The target was a STAS domain-containing protein from Alphaproteobacteria: MIMPKVQIHVDKEHTVHIDIAGPLNHTTWAAIRRECHELDDLRVVRVNLAGVQSIDSAGIGVLLMIRECAEKKNGRVMITGAMKNPNVNQIVKLAHLDKIFTIE

The starting binder was a nanobody: EVQLVESGGGLVQTGGSLRLSCTASGSISSFDGLGWYRQVPGTQYELVAGIWDFGFTRYEDSVKGRFTISRDNAKNTLYLQMNSLKPEDTGMYYCAGLILRTVKISWGQGTQVTVSS

Co-folded model of the target and the binder:
């Protein structure tokens, strides 16, 4: 069983970085939920998918929940590392995720 | 392979309504997402509306508020309710099913929608 790894840090410019490695699925939300609700400043959130090995529909749902959380606090979410990661880029193209998310 | 068959297209006047149906030969629950695409001949396919297995829907900007996507898993059917139709909605409409694990999309054969002025 491959478990998701999530690292969250805030840089000097107050950008929240969420780095996801391994599977992006329903278990990924548990790793993020507390931080999403408890961080005071979510004005800029960058979700890095460079280390993602797989993604299912529940994983798309997790990204939507992160976006909703930031937007409730007047923030915005950017997806990074997706174009360089074939495991994710294929899904971005297939599901037109650029219509749903801001992706670099 | 699950086959998808569209129906409900036709000729309608501007301002009219149509309801498209897409029936699957197997279970539509096997798809992570379902959607309607359209194409004007000589152009690229455009995602009109999509629905994920967890219920999230999305719409192309020009159809928001006029089109509603829905599904009935018991009937193995995906629907597109199209209201307030405009001539620019004219095109061939395709049902599509997405399986993320295999990065695969299954297409229907299409149903023509023609909106006259």
């Amino acid at each position: 069983m491959i478990m998701p790894k999530v690292q969250i840090h805030v840089d000097k410019e107050h950008t929240v970085h969420i780095d996801i490695a391994g599977p992006l699925n329903h278990t990924t939300w548990a790793a993020i939920r507390r931080e999403c609700h408890e961080l005071d400043d979510l004005r800029v959130v960058r979700v890095n998918l460079a280390g993602v090995q797989s993604i299912d529909s529940a994983g798309i749902g997790v990204l939507l929940m992160i976006r909703e959380c930031a937007e409730k606090k007047n923030g915005r979410v950017m997806i990074t590392g997706a174009m360089k990661n074939p495991n994710v880029n294929q899904i971005v193209k297939l599901a037109h995720l650029d219509k749903i998310f801001t992706i670099e | 392979e699950v086959q998808l068959v569209e129906s409900g297209g036709g000729l309608v006047q501007t301002g009219g309504s149509l309801r498209l149906s897409c029936t699957a030969s197997g279970s539509i629950s096997s798809f992570d997402g379902l959607g309607w695409y359209r194409q004007v001949p000589g152009t690229q396919y455009e995602l009109v509306a999509g629905i994920w297995d967890f219920g999230f829907t999305r719409y192309e900007d020009s159809v928001k508020g006029r089109f509603t996507i829905s599904r009935d898993n018991a009937k193995n059917t995906l629907y597109l309710q199209m209201n307030s139709l405009k001539p620019e909605d004219t095109g061939m409409y395709y049902c599509a099913g997405l399986i993320l694990r295999t990065v695969k999309i299954s297409w229907g054969q299409g149903t023509q929608v023609t909106v006259s002025s």

Residues are numbered sequentially along each chain, without an antibody scheme. Every structure and outcome here was computed, and no affinity was measured.

The site was a largely hydrophobic, helical surface with adjoining loops. The binder's CDR2 lay against target S57, I60, G61, L64, A95 and I100, while CDR3 covered D56, S57, Q90, I91, L94 and A95. Binder D32 in CDR1 touched target S57, and framework residues Y37 and L47 met target H96.

## Trial 1: positions 98 and 100

With L to F at position 98 and L to Y at 100, predicted affinity sank below the starting design's. In CDR3, L98 had rested on target L94 and A95, and L100 on target D56, S57 and I91. The variant could not be placed reliably, perhaps because rings crowded these spaces.

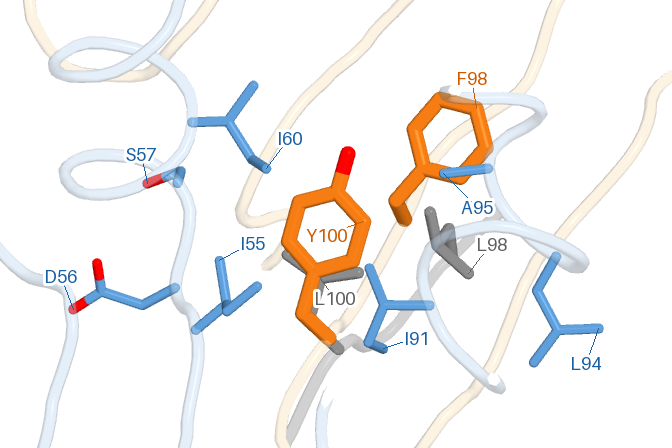
L98F and L100Y near target D56, I91 and L94, with old side chains gray, new ones orange and target residues blue. In every panel, a dashed line is a polar contact in that particular model; a bond that most other predictions lack is treated as absent in the text.

## Trial 2: position 103

Introducing V to L at position 103 lowered predicted affinity. The valine had met target Q90, I91 and L94. Leucine is only slightly larger, yet no dependable pose emerged, leaving the loss unexplained.

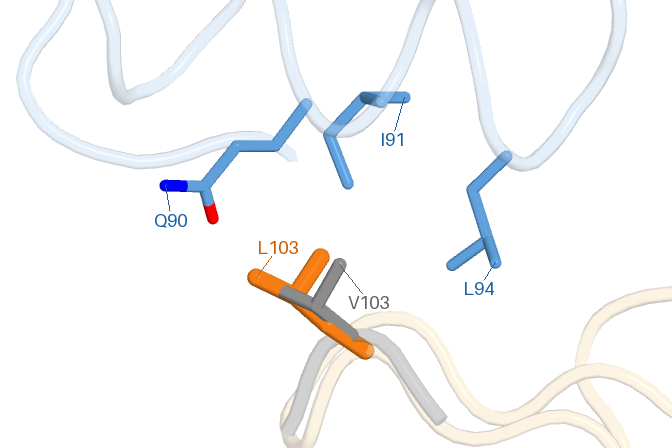
V103L beside target Q90, I91 and L94.

## Trial 3: positions 32, 54 and 103

All told, changing D to T at position 32, F to I at 54 and V to A at 103 gave weaker modelled binding. The pose was uncertain. Binder F54 had spanned target S57, I60, G61 and L64, so smaller side chains there and at 103 may have sacrificed hydrophobic packing.

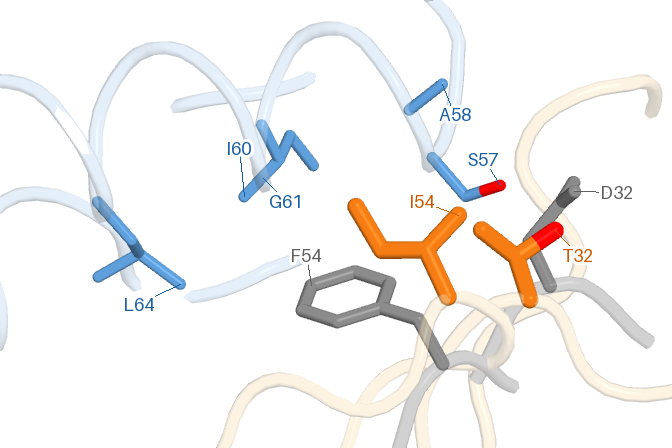
F54I and D32T near target S57, I60 and L64.

## Trial 4: positions 53, 54 and 98

The variant with D to E at position 53, F to D at 54 and L to F at 98 was predicted to perform worse than the running best, still the starting design. No trustworthy pose was found. Lengthening binder D53 may have disturbed its hydrogen bond to target S57, and aspartate at 54 would put charge against a nonpolar patch.

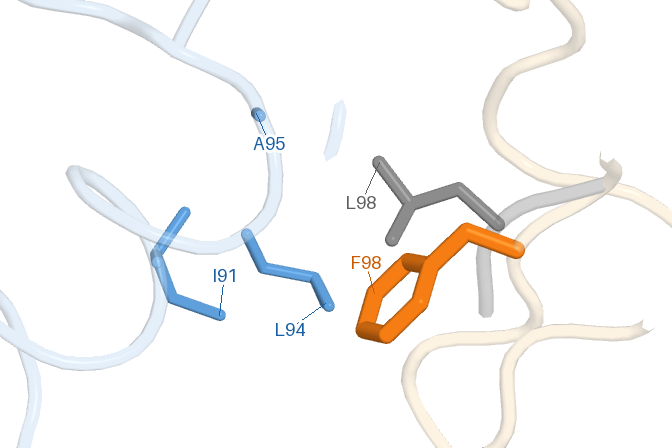
L98F laid onto the earlier design's pose, near target I91, L94 and A95.

## Trial 5: position 33

With G to M at position 33, predicted binding improved, and this became the running best. Glycine had made no lasting contact, whereas methionine reached target A95, plausibly filling a gap. Elsewhere, binder W52 gained target L97, F56 gained target I100, and F54 lost target G61. Binder Y37 shifted its hydrogen bond from target H96 to the L94 backbone, and R58 from the target's A95 backbone to that of K99.

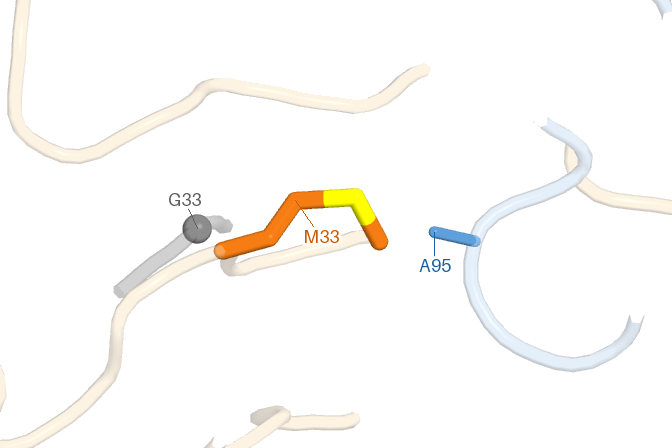
G33M beside target A95.

## Trial 6: positions 53, 58 and 100

With D to K at position 53, R to D at 58 and L to Y at 100, predicted affinity fell far below the running best. The complex could not be modelled confidently. The charge reversals altered the binder's hydrogen-bond partners for target S57 and K99, while tyrosine added bulk near target I91; any could have mattered.

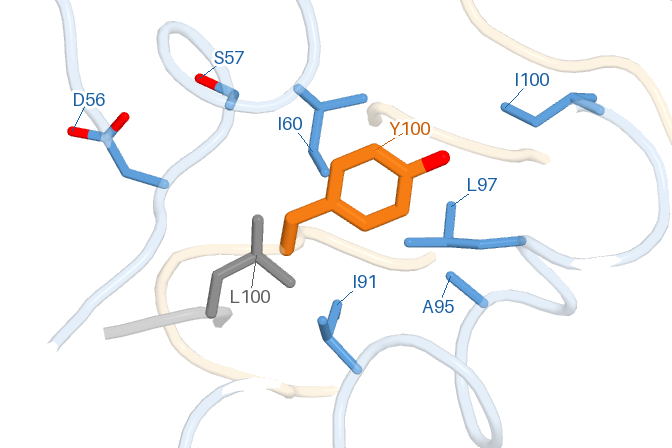
L100Y near target D56, I60 and I91.

## Trial 7: positions 54, 100 and 101

Introducing F to Y at position 54, L to I at 100 and R to D at 101 sharply lowered predicted affinity and left no reliable pose. Binder R101 had only grazed target I55, but aspartate there might be repelled by target D56. The new hydroxyl at 54 or altered branching at 100 could also have spoiled packing.

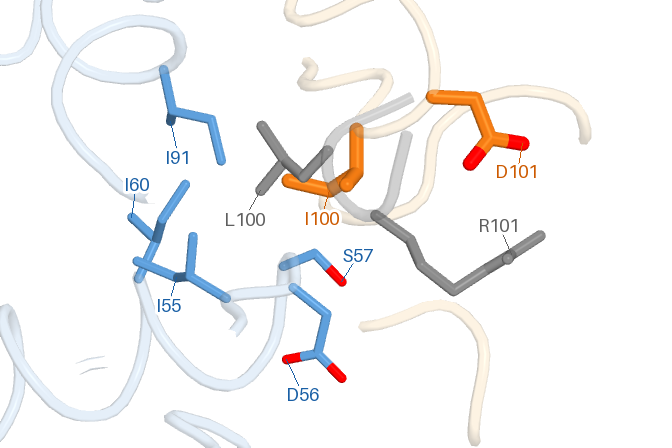
L100I and R101D near target I55, D56 and I91.

## Trial 8: position 103

All told, V to L at position 103, now alongside M33, was predicted to bind more weakly. Leucine kept target Q90 and I91 and added L94, while binder F54 regained target G61. These gains did not explain the decline.

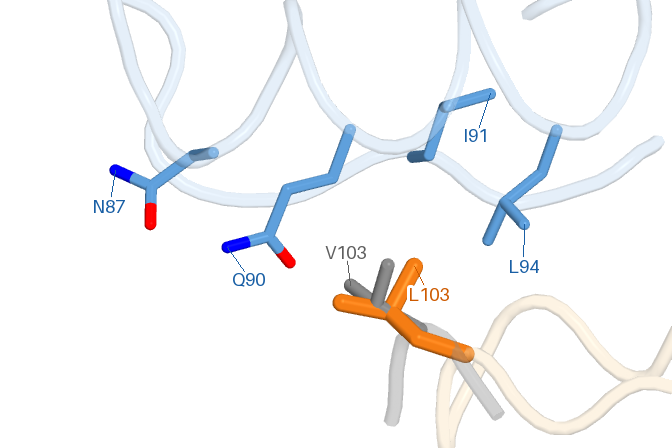
V103L near target N87, Q90, I91 and L94.

## Trial 9: positions 53, 56 and 98

The variant with D to N at position 53, F to W at 56 and L to W at 98 performed far worse than the running best in the predictions. Its placement was unresolved. Tryptophan may have been too large where binder L98 met target L94 and A95, although the other substitutions could share responsibility.

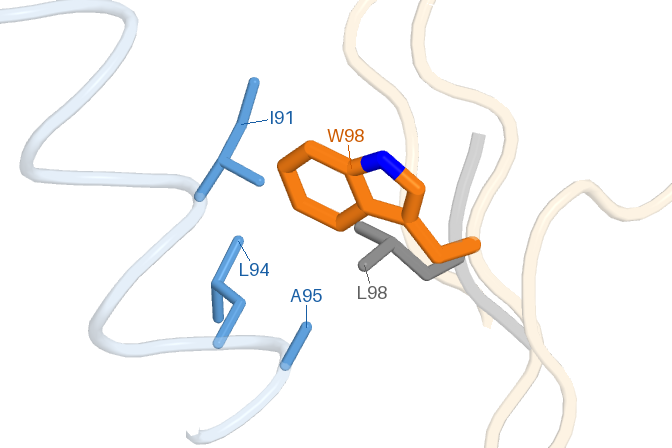
L98W laid onto the earlier design's pose, near target I91, L94 and A95.

## Trial 10: positions 56 and 58

With F to Y at position 56 and R to I at 58, predicted binding improved greatly, and both were carried forward. Tyrosine kept the ring's contacts with target L64 and I100 and added a hydrogen bond to target R67. Isoleucine gave up the bond to the target's K99 backbone but still met I100. Removing a positive charge near target K99 may also have helped, though neither substitution was tested alone. Binder Y37 again bonded to target H96, while V103 lost target I91.

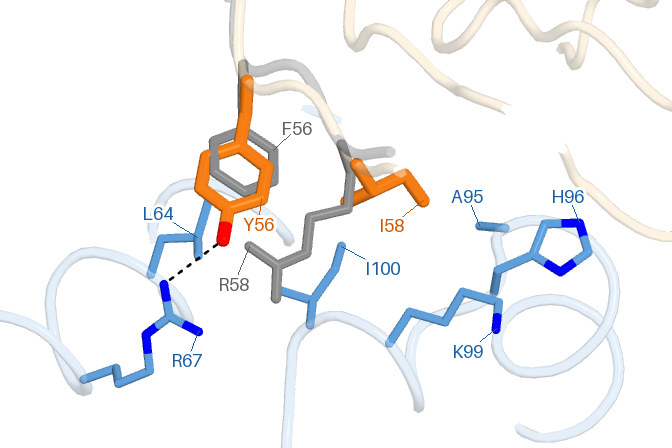
F56Y and R58I near target L64, R67, K99 and I100.

## Trial 11: positions 103, 104 and 105

With V to L at position 103, K to L at 104 and I to M at 105, predicted affinity rose above the running best, and all three were kept. Valine had touched only target Q90, whereas leucine also reached I91 and L94. Binder M105 brushed target L94, and position 104 made no persistent contact before or after. Since L103 alone had twice fared worse, the gain may have depended on its companions or the altered CDR2.

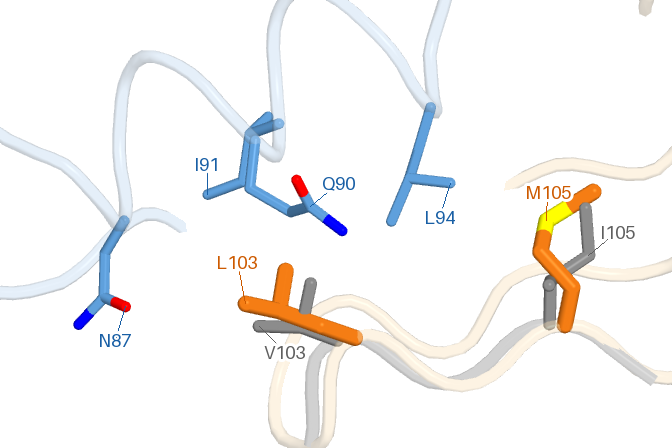
V103L and I105M near target Q90, I91 and L94.

## Trial 12: positions 56, 58 and 103

Introducing Y to W at position 56, I to W at 58 and L to I at 103 lowered predicted affinity. Binder W56 retained its packing but lost the bond to target R67. W58 traded target I100 for K99, including a backbone hydrogen bond, and I103 touched only target Q90. The losses apparently outweighed the gains.

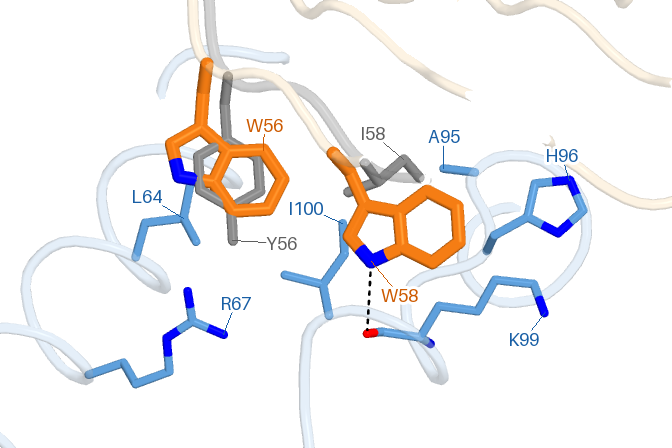
Y56W and I58W near target L64, R67, K99 and I100.

## Trial 13: positions 53 and 56

All told, D to Y at position 53 with Y to P at 56 gave much weaker modelled binding. The hydrogen bonds to target S57 and R67 both disappeared, a likely cause. Proline, short and lacking a hydroxyl, kept target L64 but lost I100.

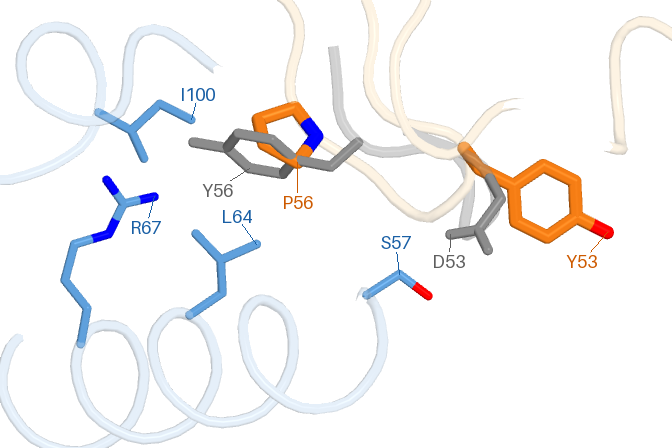
Y56P and D53Y near target S57, L64, R67 and I100.

## Trial 14: positions 53, 54 and 103

The variant with D to W at position 53, F to M at 54 and L to Y at 103 was predicted to perform far worse than the running best. Binder W53 still bonded to target S57, and Y103 kept leucine's partners. M54, however, lost target I60 and L64 and only skimmed S57 and G61, suggesting that the missing ring mattered.

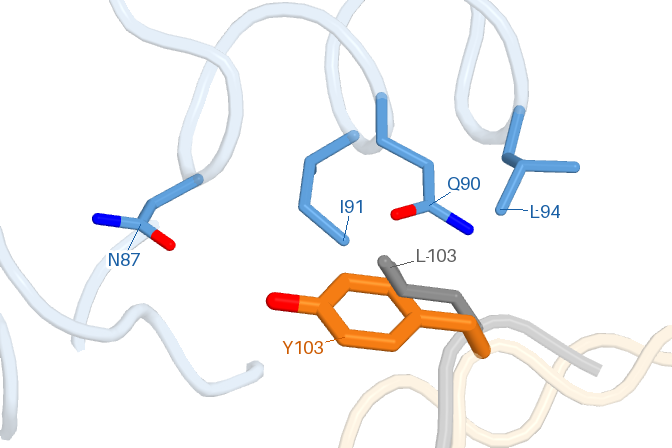
L103Y near target Q90, I91 and L94.

## Trial 15: position 100

With L to F at position 100, predicted binding weakened sharply. Phenylalanine kept target D56 and I91 and added S57, I60 and A95. More contact was therefore no guarantee of a better fit. The ring may have crowded the site, consistent with the earlier tyrosine variants.

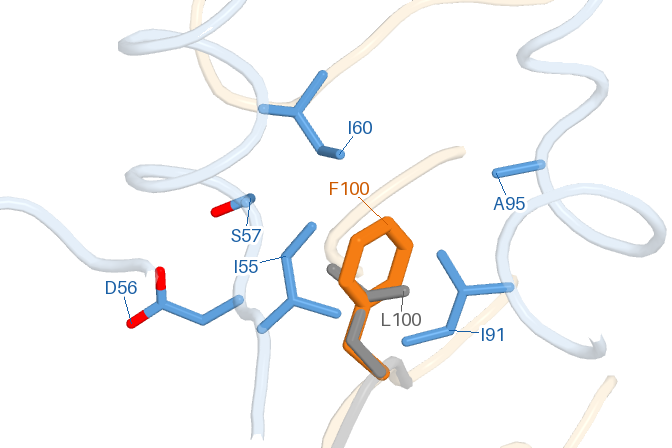
L100F near target D56, S57, I60, I91 and A95.

## Trial 16: position 28

With I to L at position 28, predicted affinity stayed about level with the running best, which was retained. Neither side chain at this CDR1 position engaged the target consistently.

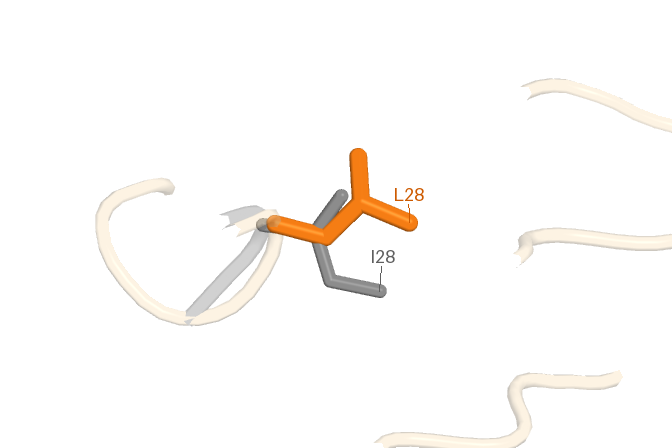
I28L, with no target residue close enough to be drawn.

## What the target wants

The best design came from trial 11 and carried M33, Y56, I58, L103, L104 and M105. It had a confidently modelled interface and far stronger predicted binding than the start: EVQLVESGGGLVQTGGSLRLSCTASGSISSFDMLGWYRQVPGTQYELVAGIWDFGYTIYEDSVKGRFTISRDNAKNTLYLQMNSLKPEDTGMYYCAGLILRTLLMSWGQGTQVTVSS

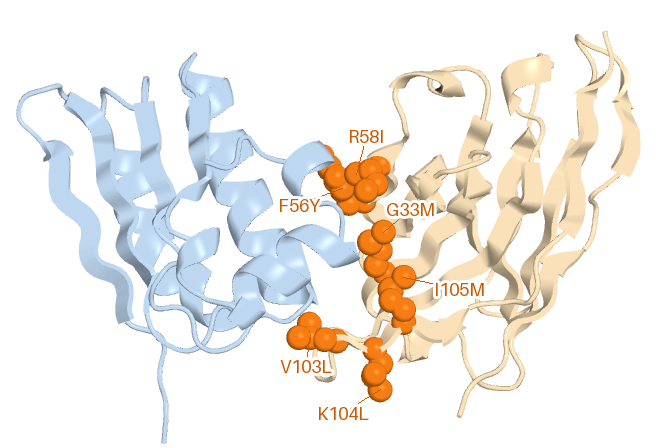
The final complex, with the target pale blue, the binder pale orange and side chains changed from the start as orange spheres.

The predictions favored methionine at binder position 33 against target A95, and leucines at 98 and 100 against target L94 and I91 respectively. In CDR2, they favored phenylalanine at 54 over target I60 and L64, and tyrosine at 56 reaching target R67, paired with isoleucine at 58 on target I100. Binder W52 on target I60 and A95, and Y37 and L47 on target H96, were never varied. Binder D53 supplied a hydrogen bond to target S57, and leucine at 103 was favored only in combination.

The predictions argued against rings at 98 or 100, tryptophan or proline at 56, and replacing D53 or F54. Of these warnings, only phenylalanine at 100 was tested alone, so the rest remain tentative.